Student: What is the target?

Tutor: It is a carbohydrate-binding protein with a CBM35 domain, from Actinomycetes, possibly one domain of a longer chain.

Student: I have its sequence: MHAADPANIRVGARVIECPTCVDGSRVGYIGGPNTLAVRVTGVPQAGERTLTVVYETEQPRTLKLAVDDGPVRELTLAGARSWLIPARTSVRLRLPKGACWIRFFNDTGSAPDINTVTVS

The starting design is a 79-residue minibinder: VKSRRFRQLFQAIRAVLRGLRPSDAQIARLVRRIMRAVEEIRRRRPPPPGGPQGDDPERDEINRAARRAMEEFAREAAA

The predicted pose of the binder on its target:
Amino acid sequence: MHAADPANIRVGARVIECPTCVDGSRVGYIGGPNTLAVRVTGVPQAGERTLTVVYETEQPRTLKLAVDDGPVRELTLAGARSWLIPARTSVRLRLPKGACWIRFFNDTGSAPDINTVTVS
Amino acid sequence: VKSRRFRQLFQAIRAVLRGLRPSDAQIARLVRRIMRAVEEIRRRRPPPPGGPQGDDPERDEINRAARRAMEEFAREAAA
Repeated sequence: MHAADPANIRVGARVIECPTCVDGSRVGYIGGPNTLAVRVTGVPQAGERTLTVVYETEQPRTLKLAVDDGPVRELTLAGARSWLIPARTSVRLRLPKGACWIRFFNDTGSAPDINTVTVS
Repeated sequence: VKSRRFRQLFQAIRAVLRGLRPSDAQIARLVRRIMRAVEEIRRRRPPPPGGPQGDDPERDEINRAARRAMEEFAREAAA
């Protein structure tokens, strides 16, 4: 799904233009107090699933994430070292049945911009 | 510099412009124009690494320059 989907919640983070994204936008300004929560629904049963994040960053940045109030995962992402070239990363997460929030943040620094988040 | 970065940007732009069916040569010229614009923006002294809020002042300018180039390309293709 698109990170800029209106069902998602941004605290301080902003939808920005992304001319090299098929959807034309992404979520930027993630870091410090600024966060993105992505709504995931329709999980048929609890268990581990693959989360794929399409992101952009020119310098390596840390992305932290958690499912609801669960444990924090930390990723150091260098991508293609370009604000214009999307990159992908995947992580395994335990998701509850039904719906949850996946929170993206970096309380101690700047995170990459996020284009899309996919559960599979 | 038709290296990894050029190819990656080429593929991203081709995906965005798929509906216009641009030739590979047209895409390559657009990529070179965009890369040149980014180099010019970065030639101004980049600001110090920003605060913790995900900011990069030139990122917005880079995105605007790329969007403008792609919009001009699309406009010319429609004419």

Where do they meet?

Tutor: The binder's first and third helices lie against two target loops, around Pro19 to Val22 and Trp83 to Ile85. A long binder loop reaches toward the target's Tyr29 and Ser110. All structures and binding outcomes here are computational estimates, with no measurement behind them.

Student: The first step is p.Ile13Glu/p.Val16Met, in helix 1. What happens?

Tutor: Predicted affinity is lower. The binder's Val16 rests against the target's Thr20, Cys21 and Val22, whereas methionine keeps only Thr20. Glu13, like the isoleucine it replaces, only grazes that loop. A compact, branched residue may fit position 16 better, but either mutation could be responsible.

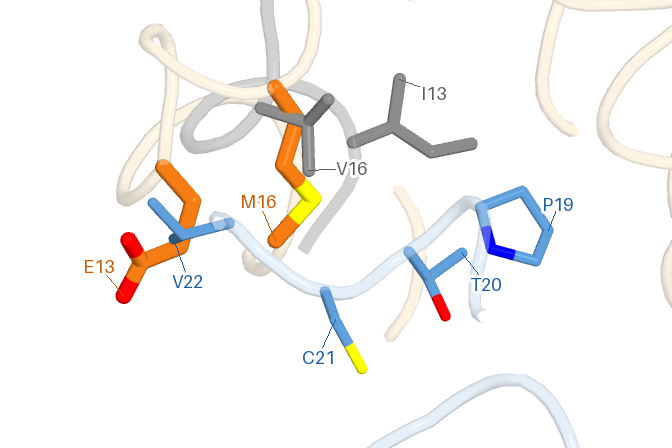
The mutations p.Ile13Glu/p.Val16Met beside target Pro19 to Val22, with old side chains gray, new ones orange and target residues blue. Only one of the repeated predictions is pictured each time, with dashes for its possible hydrogen bonds; only those that persist from model to model count as bonds in the text.

Student: What about p.Leu9Phe, in the same helix?

Tutor: This gives lower predicted affinity. Leucine touches target Ile85, and phenylalanine adds Thr20 and Leu84, but binder Arg59 loses its hydrogen bond to target Tyr29. The ring may shift how the binder sits. Extra contact need not mean a better fit.

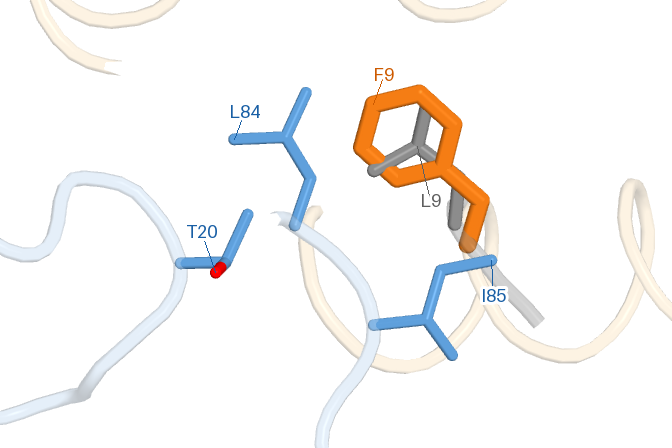
The mutation p.Leu9Phe with target Thr20, Leu84 and Ile85.

Student: And p.Ala12Thr, one turn along?

Tutor: Predicted affinity hardly moves. Threonine settles against target Thr20 and Pro86, which alanine only brushes, while binder Asp55 and Arg59 let go of target Tyr29. Gain and loss may cancel, and the starting sequence remains the working design.

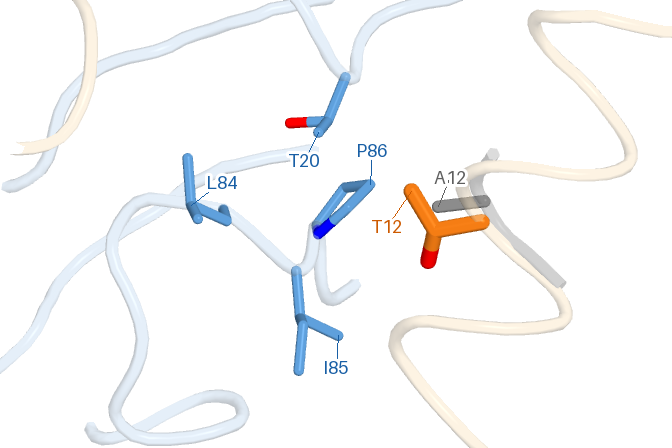
The mutation p.Ala12Thr with target Thr20, Leu84, Ile85 and Pro86.

Student: How does p.Gln8Leu/p.Arg59Met fare, in helices 1 and 3?

Tutor: Predicted affinity is about the same, so neither is kept. Leu8 touches target Ile85, as glutamine does. Met59 preserves arginine's packing on target Ile16, Tyr29 and Trp83, but gives up the salt bridge to Asp113 and the hydrogen bond to Tyr29. It also removes a positive charge near target Arg26, which might compensate.

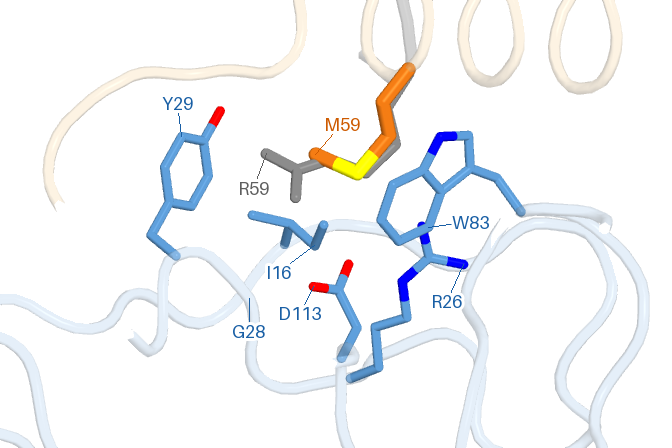
The mutation p.Arg59Met among target Ile16, Arg26, Tyr29, Trp83 and Asp113.

Student: What does p.Arg67Lys do in helix 3?

Tutor: It leaves predicted affinity essentially unchanged and is set aside. Both side chains lie along target Glu17 and Pro19 and form a salt bridge with Glu17. A long, positive residue of either kind seems to serve.

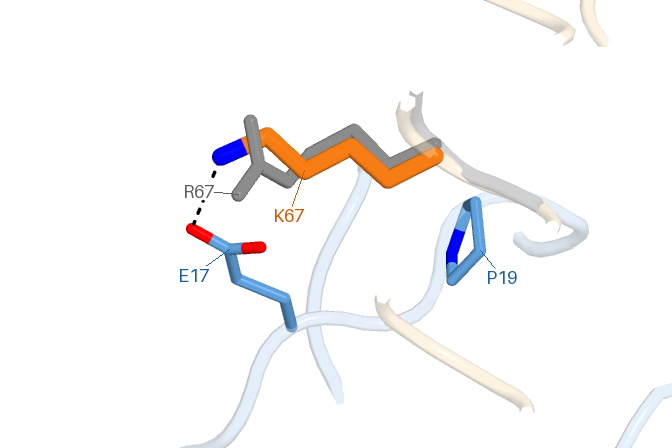
The mutation p.Arg67Lys beside target Glu17 and Pro19.

Student: And p.Pro52Asp, in the long loop?

Tutor: Predicted affinity is comparable, so the working design stands. Proline's backbone hydrogen bond to target Gly32 goes, and aspartate only skims Arg61 and Ser110. The backbone of binder Gln53 picks up a bond to target Ser110, so the loop appears to trade one attachment for another.

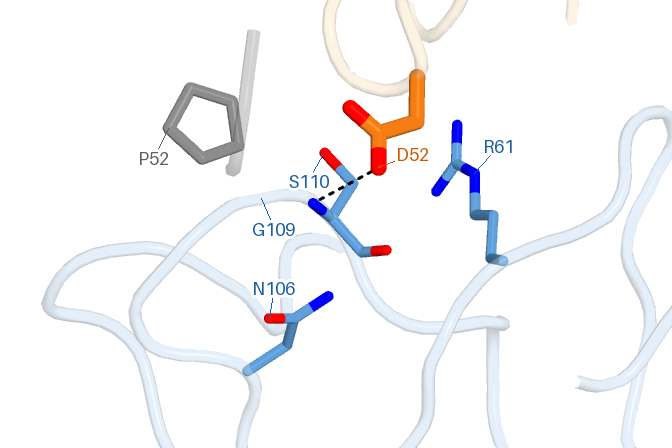
The mutation p.Pro52Asp near target Arg61, Asn106, Gly109 and Ser110, with the old binder laid onto the new pose.

Student: Next is p.Asp55Ser/p.Arg59Tyr, in the loop and helix 3.

Tutor: Here predicted affinity is lower. Ser55 still touches target Tyr29. Tyr59 sits against target Ile16, Arg26 and Trp83 and bonds to the Glu17 backbone, but lacks arginine's links to Asp113 and Tyr29. Binder Asp60 also loses its bond to Tyr29. A rigid ring may fit less well than a flexible chain.

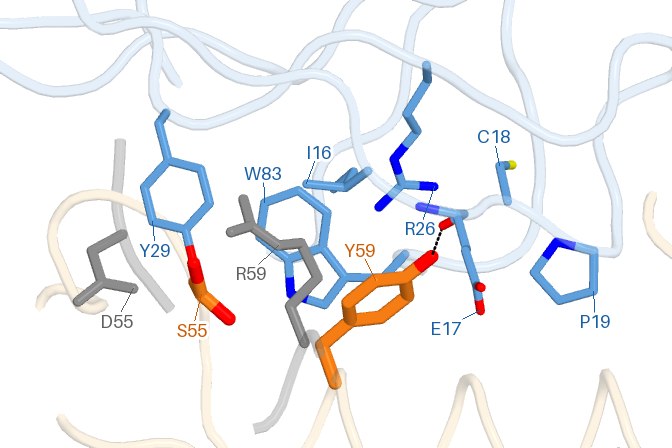
The mutations p.Asp55Ser/p.Arg59Tyr with target Ile16, Glu17, Arg26, Tyr29 and Trp83.

Student: What if the pair is p.Gln53Met/p.Arg59Tyr?

Tutor: Predicted affinity is lower with this pair too. Met53 rests on target Pro33, where glutamine makes only glancing contact. Tyr59 now hydrogen-bonds to target Arg26 and Asp113, yet again leaves Tyr29. Tyrosine is the common suspect in both steps, although it never appears alone.

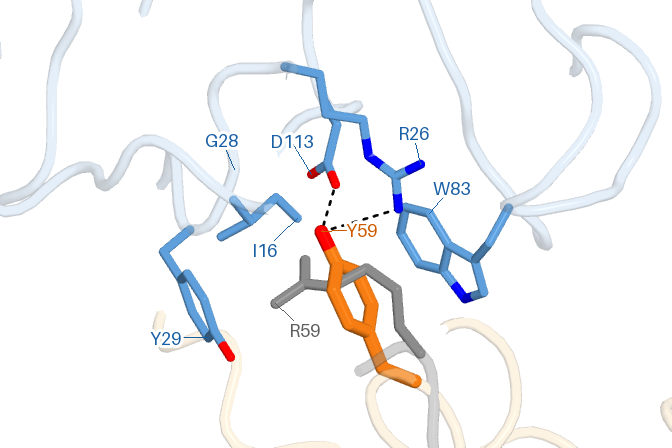
The mutation p.Arg59Tyr among target Ile16, Arg26, Tyr29, Trp83 and Asp113.

Student: How about p.Asp55Arg/p.Arg67Lys?

Tutor: There is no real change in predicted affinity, and neither carries forward. Position 55 stays against target Tyr29 despite its reversed charge, and Lys67 keeps the salt bridge to target Glu17. Binder Arg59 loses its bond to Tyr29 here too, so that loss alone probably cannot explain the phenylalanine result.

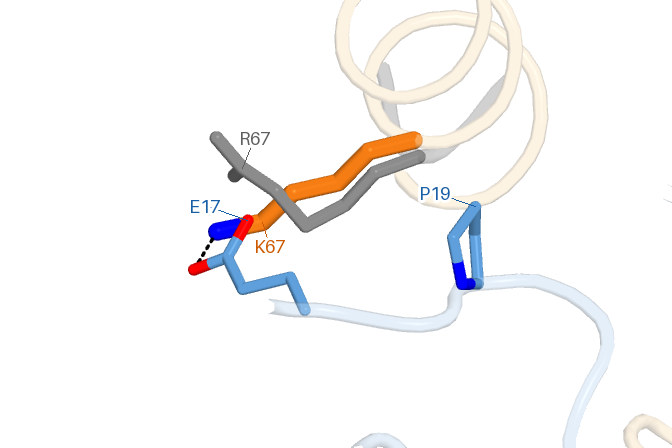
The mutation p.Arg67Lys next to target Glu17 and Pro19.

Student: What comes of p.Arg5Gln, early in helix 1?

Tutor: Predicted affinity is higher, and this becomes the working design. Arginine hydrogen-bonds to the backbone of target Arg81. Glutamine bonds to the backbones of both Ala80 and Arg81 while still touching Ile85. Its shorter, neutral amide can both donate and accept hydrogen bonds, which plausibly suits exposed loop backbone.

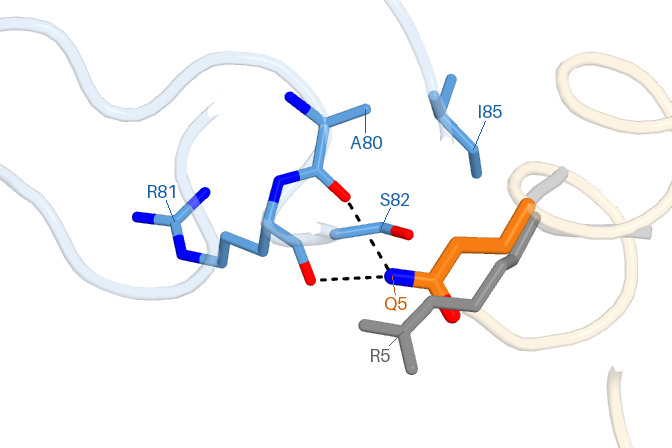
The mutation p.Arg5Gln with target Ala80, Arg81, Ser82 and Ile85.

Student: And p.Val38Glu, in helix 2?

Tutor: Predicted affinity stays level with the working design, so valine remains. Valine is only just within reach of target Leu84, while glutamate hydrogen-bonds to Ser82. However, the binder's own Glu58 now lies near the target's Glu58, and hydrogen bonds to target Trp83 and Tyr29 disappear, perhaps offsetting the gain.

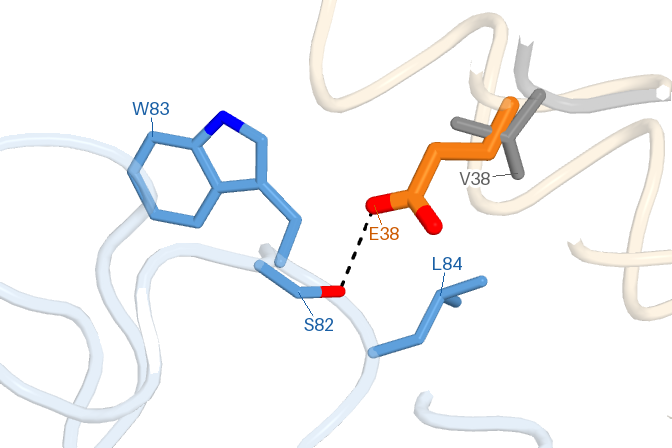
The mutation p.Val38Glu near target Ser82, Trp83 and Leu84.

Student: What about p.Gln53Glu/p.Ala66Arg, in the loop and helix 3?

Tutor: Predicted affinity is far lower. Beforehand, Gln53 shares a backbone hydrogen bond with target Gly31, and Ala66 nestles against target Pro19 and Leu84. Afterward the binder cannot be placed reliably, so there are no new contacts to interpret. A large, charged residue may not fit alanine's nonpolar spot.

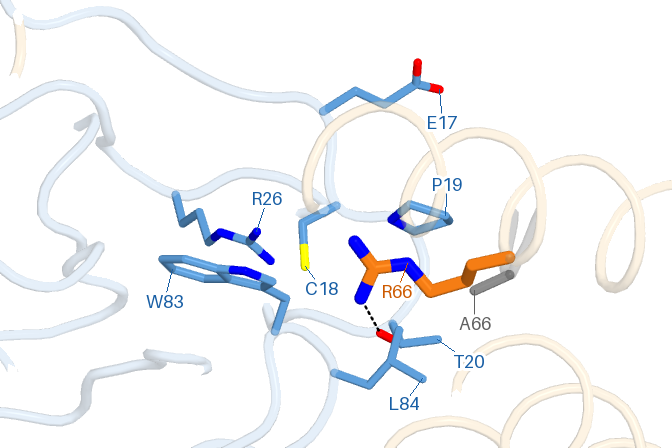
The mutation p.Ala66Arg with target Pro19, Thr20, Trp83 and Leu84.

Student: How does p.Pro52Asp/p.Asn63Ile turn out?

Tutor: The pair has higher predicted affinity, and both join the working design. Asp52, like proline here, only skims target Gly109 and Ser110. In helix 3, Ile63 gives up asparagine's bond to the target Glu17 backbone but stays against Glu17 and Pro19, and binder Ile62 gains contact with target Trp83. A nonpolar side chain plausibly suits the proline ring. The aspartate made little difference earlier, which points toward isoleucine without isolating it.

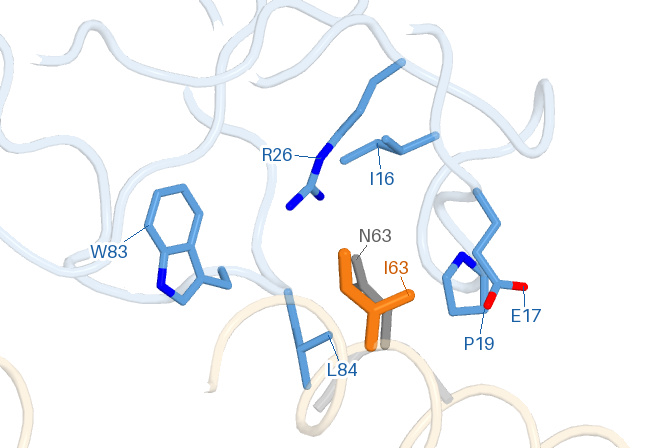
The mutation p.Asn63Ile with target Glu17, Pro19, Trp83 and Leu84.

Student: Does p.Val38Glu behave differently on this background?

Tutor: No, predicted affinity again holds steady, and valine stays. Glutamate once more bonds to target Ser82, and the Glu58 residues of the two chains again come close. That hydrogen bond seems to bring no net benefit.

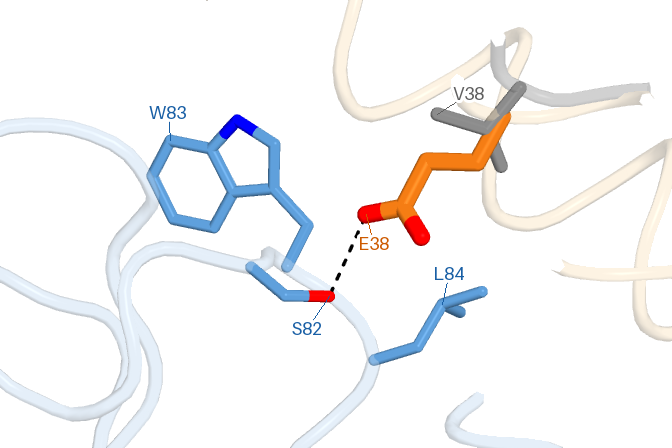
The mutation p.Val38Glu beside target Ser82, Trp83 and Leu84.

Student: And p.Arg42Trp/p.Ala66Leu, in helices 2 and 3?

Tutor: Predicted affinity is much lower. Trp42 replaces arginine's salt bridge to target Glu58 with a hydrogen bond and packing. Leu66 reaches target Pro19 and Thr20 as well as Leu84, while binder Ile62 leaves target Trp83. Both enlargements of position 66 accompany large drops, suggesting little room there, though the lost salt bridge could also matter.

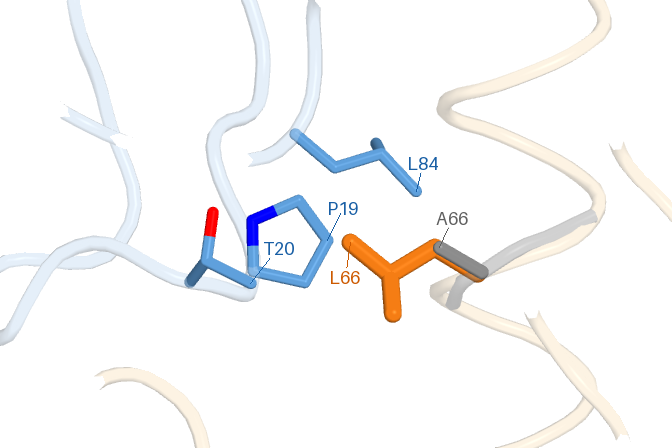
The mutation p.Ala66Leu against target Pro19, Thr20 and Leu84.

Student: What happens with p.Gln8Leu/p.Ile27Leu, in helices 1 and 2?

Tutor: Predicted affinity is higher, and both are kept. Leu8 replaces a polar side chain against target Ile85, a reasonable hydrophobic match, while position 27 has no lasting target contact before or after. Elsewhere, binder Ile13 settles on target Thr20, and binder Asp52 hydrogen-bonds to target Thr62. Leu8 brought no net gain alongside Met59, so the credit remains unclear.

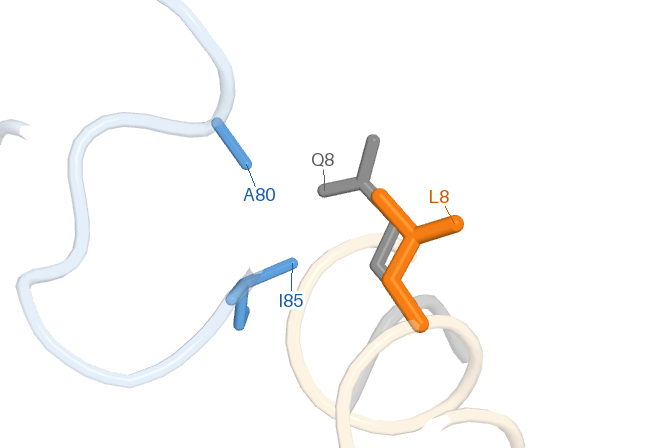
The mutation p.Gln8Leu with target Ala80 and Ile85.

Student: Which design is best overall?

Tutor: The one carrying p.Arg5Gln/p.Gln8Leu/p.Ile27Leu/p.Pro52Asp/p.Asn63Ile. Its predicted affinity is far higher than at the start, and its interface is modelled with confidence. It reads: VKSRQFRLLFQAIRAVLRGLRPSDAQLARLVRRIMRAVEEIRRRRPPPPGGDQGDDPERDEIIRAARRAMEEFAREAAA

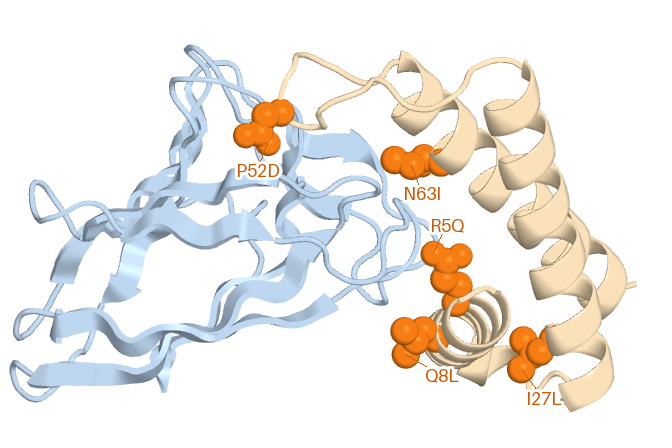
The final complex, with the target pale blue, the binder pale orange and side chains that differ from the start as orange spheres.

Student: So what does this target want from a binder?

Tutor: The predictions favor moderately sized nonpolar side chains on its two loops. Binder Leu8 and Leu9 cover target Ile85, Ile13 and Val16 meet the Thr20 loop, Ile62 lies on Trp83 and Leu84, and Ile63 and Met70 lie on Pro19.

Around these, they favor a neutral amide at binder position 5 for the target's Ala80 and Arg81 backbone, and arginine or lysine at 67 for target Glu17. Position 59 seems to need a long, flexible chain against target Ile16 and Trp83. The best design also pairs its Arg42 with target Glu58 and its Asp52 with target Thr62.

The predictions discourage phenylalanine at binder position 9. More tentatively, since these mutations come only in pairs, they argue against tyrosine at 59, glutamate at 13 with methionine at 16, tryptophan at 42 and, above all, bulky replacements for Ala66.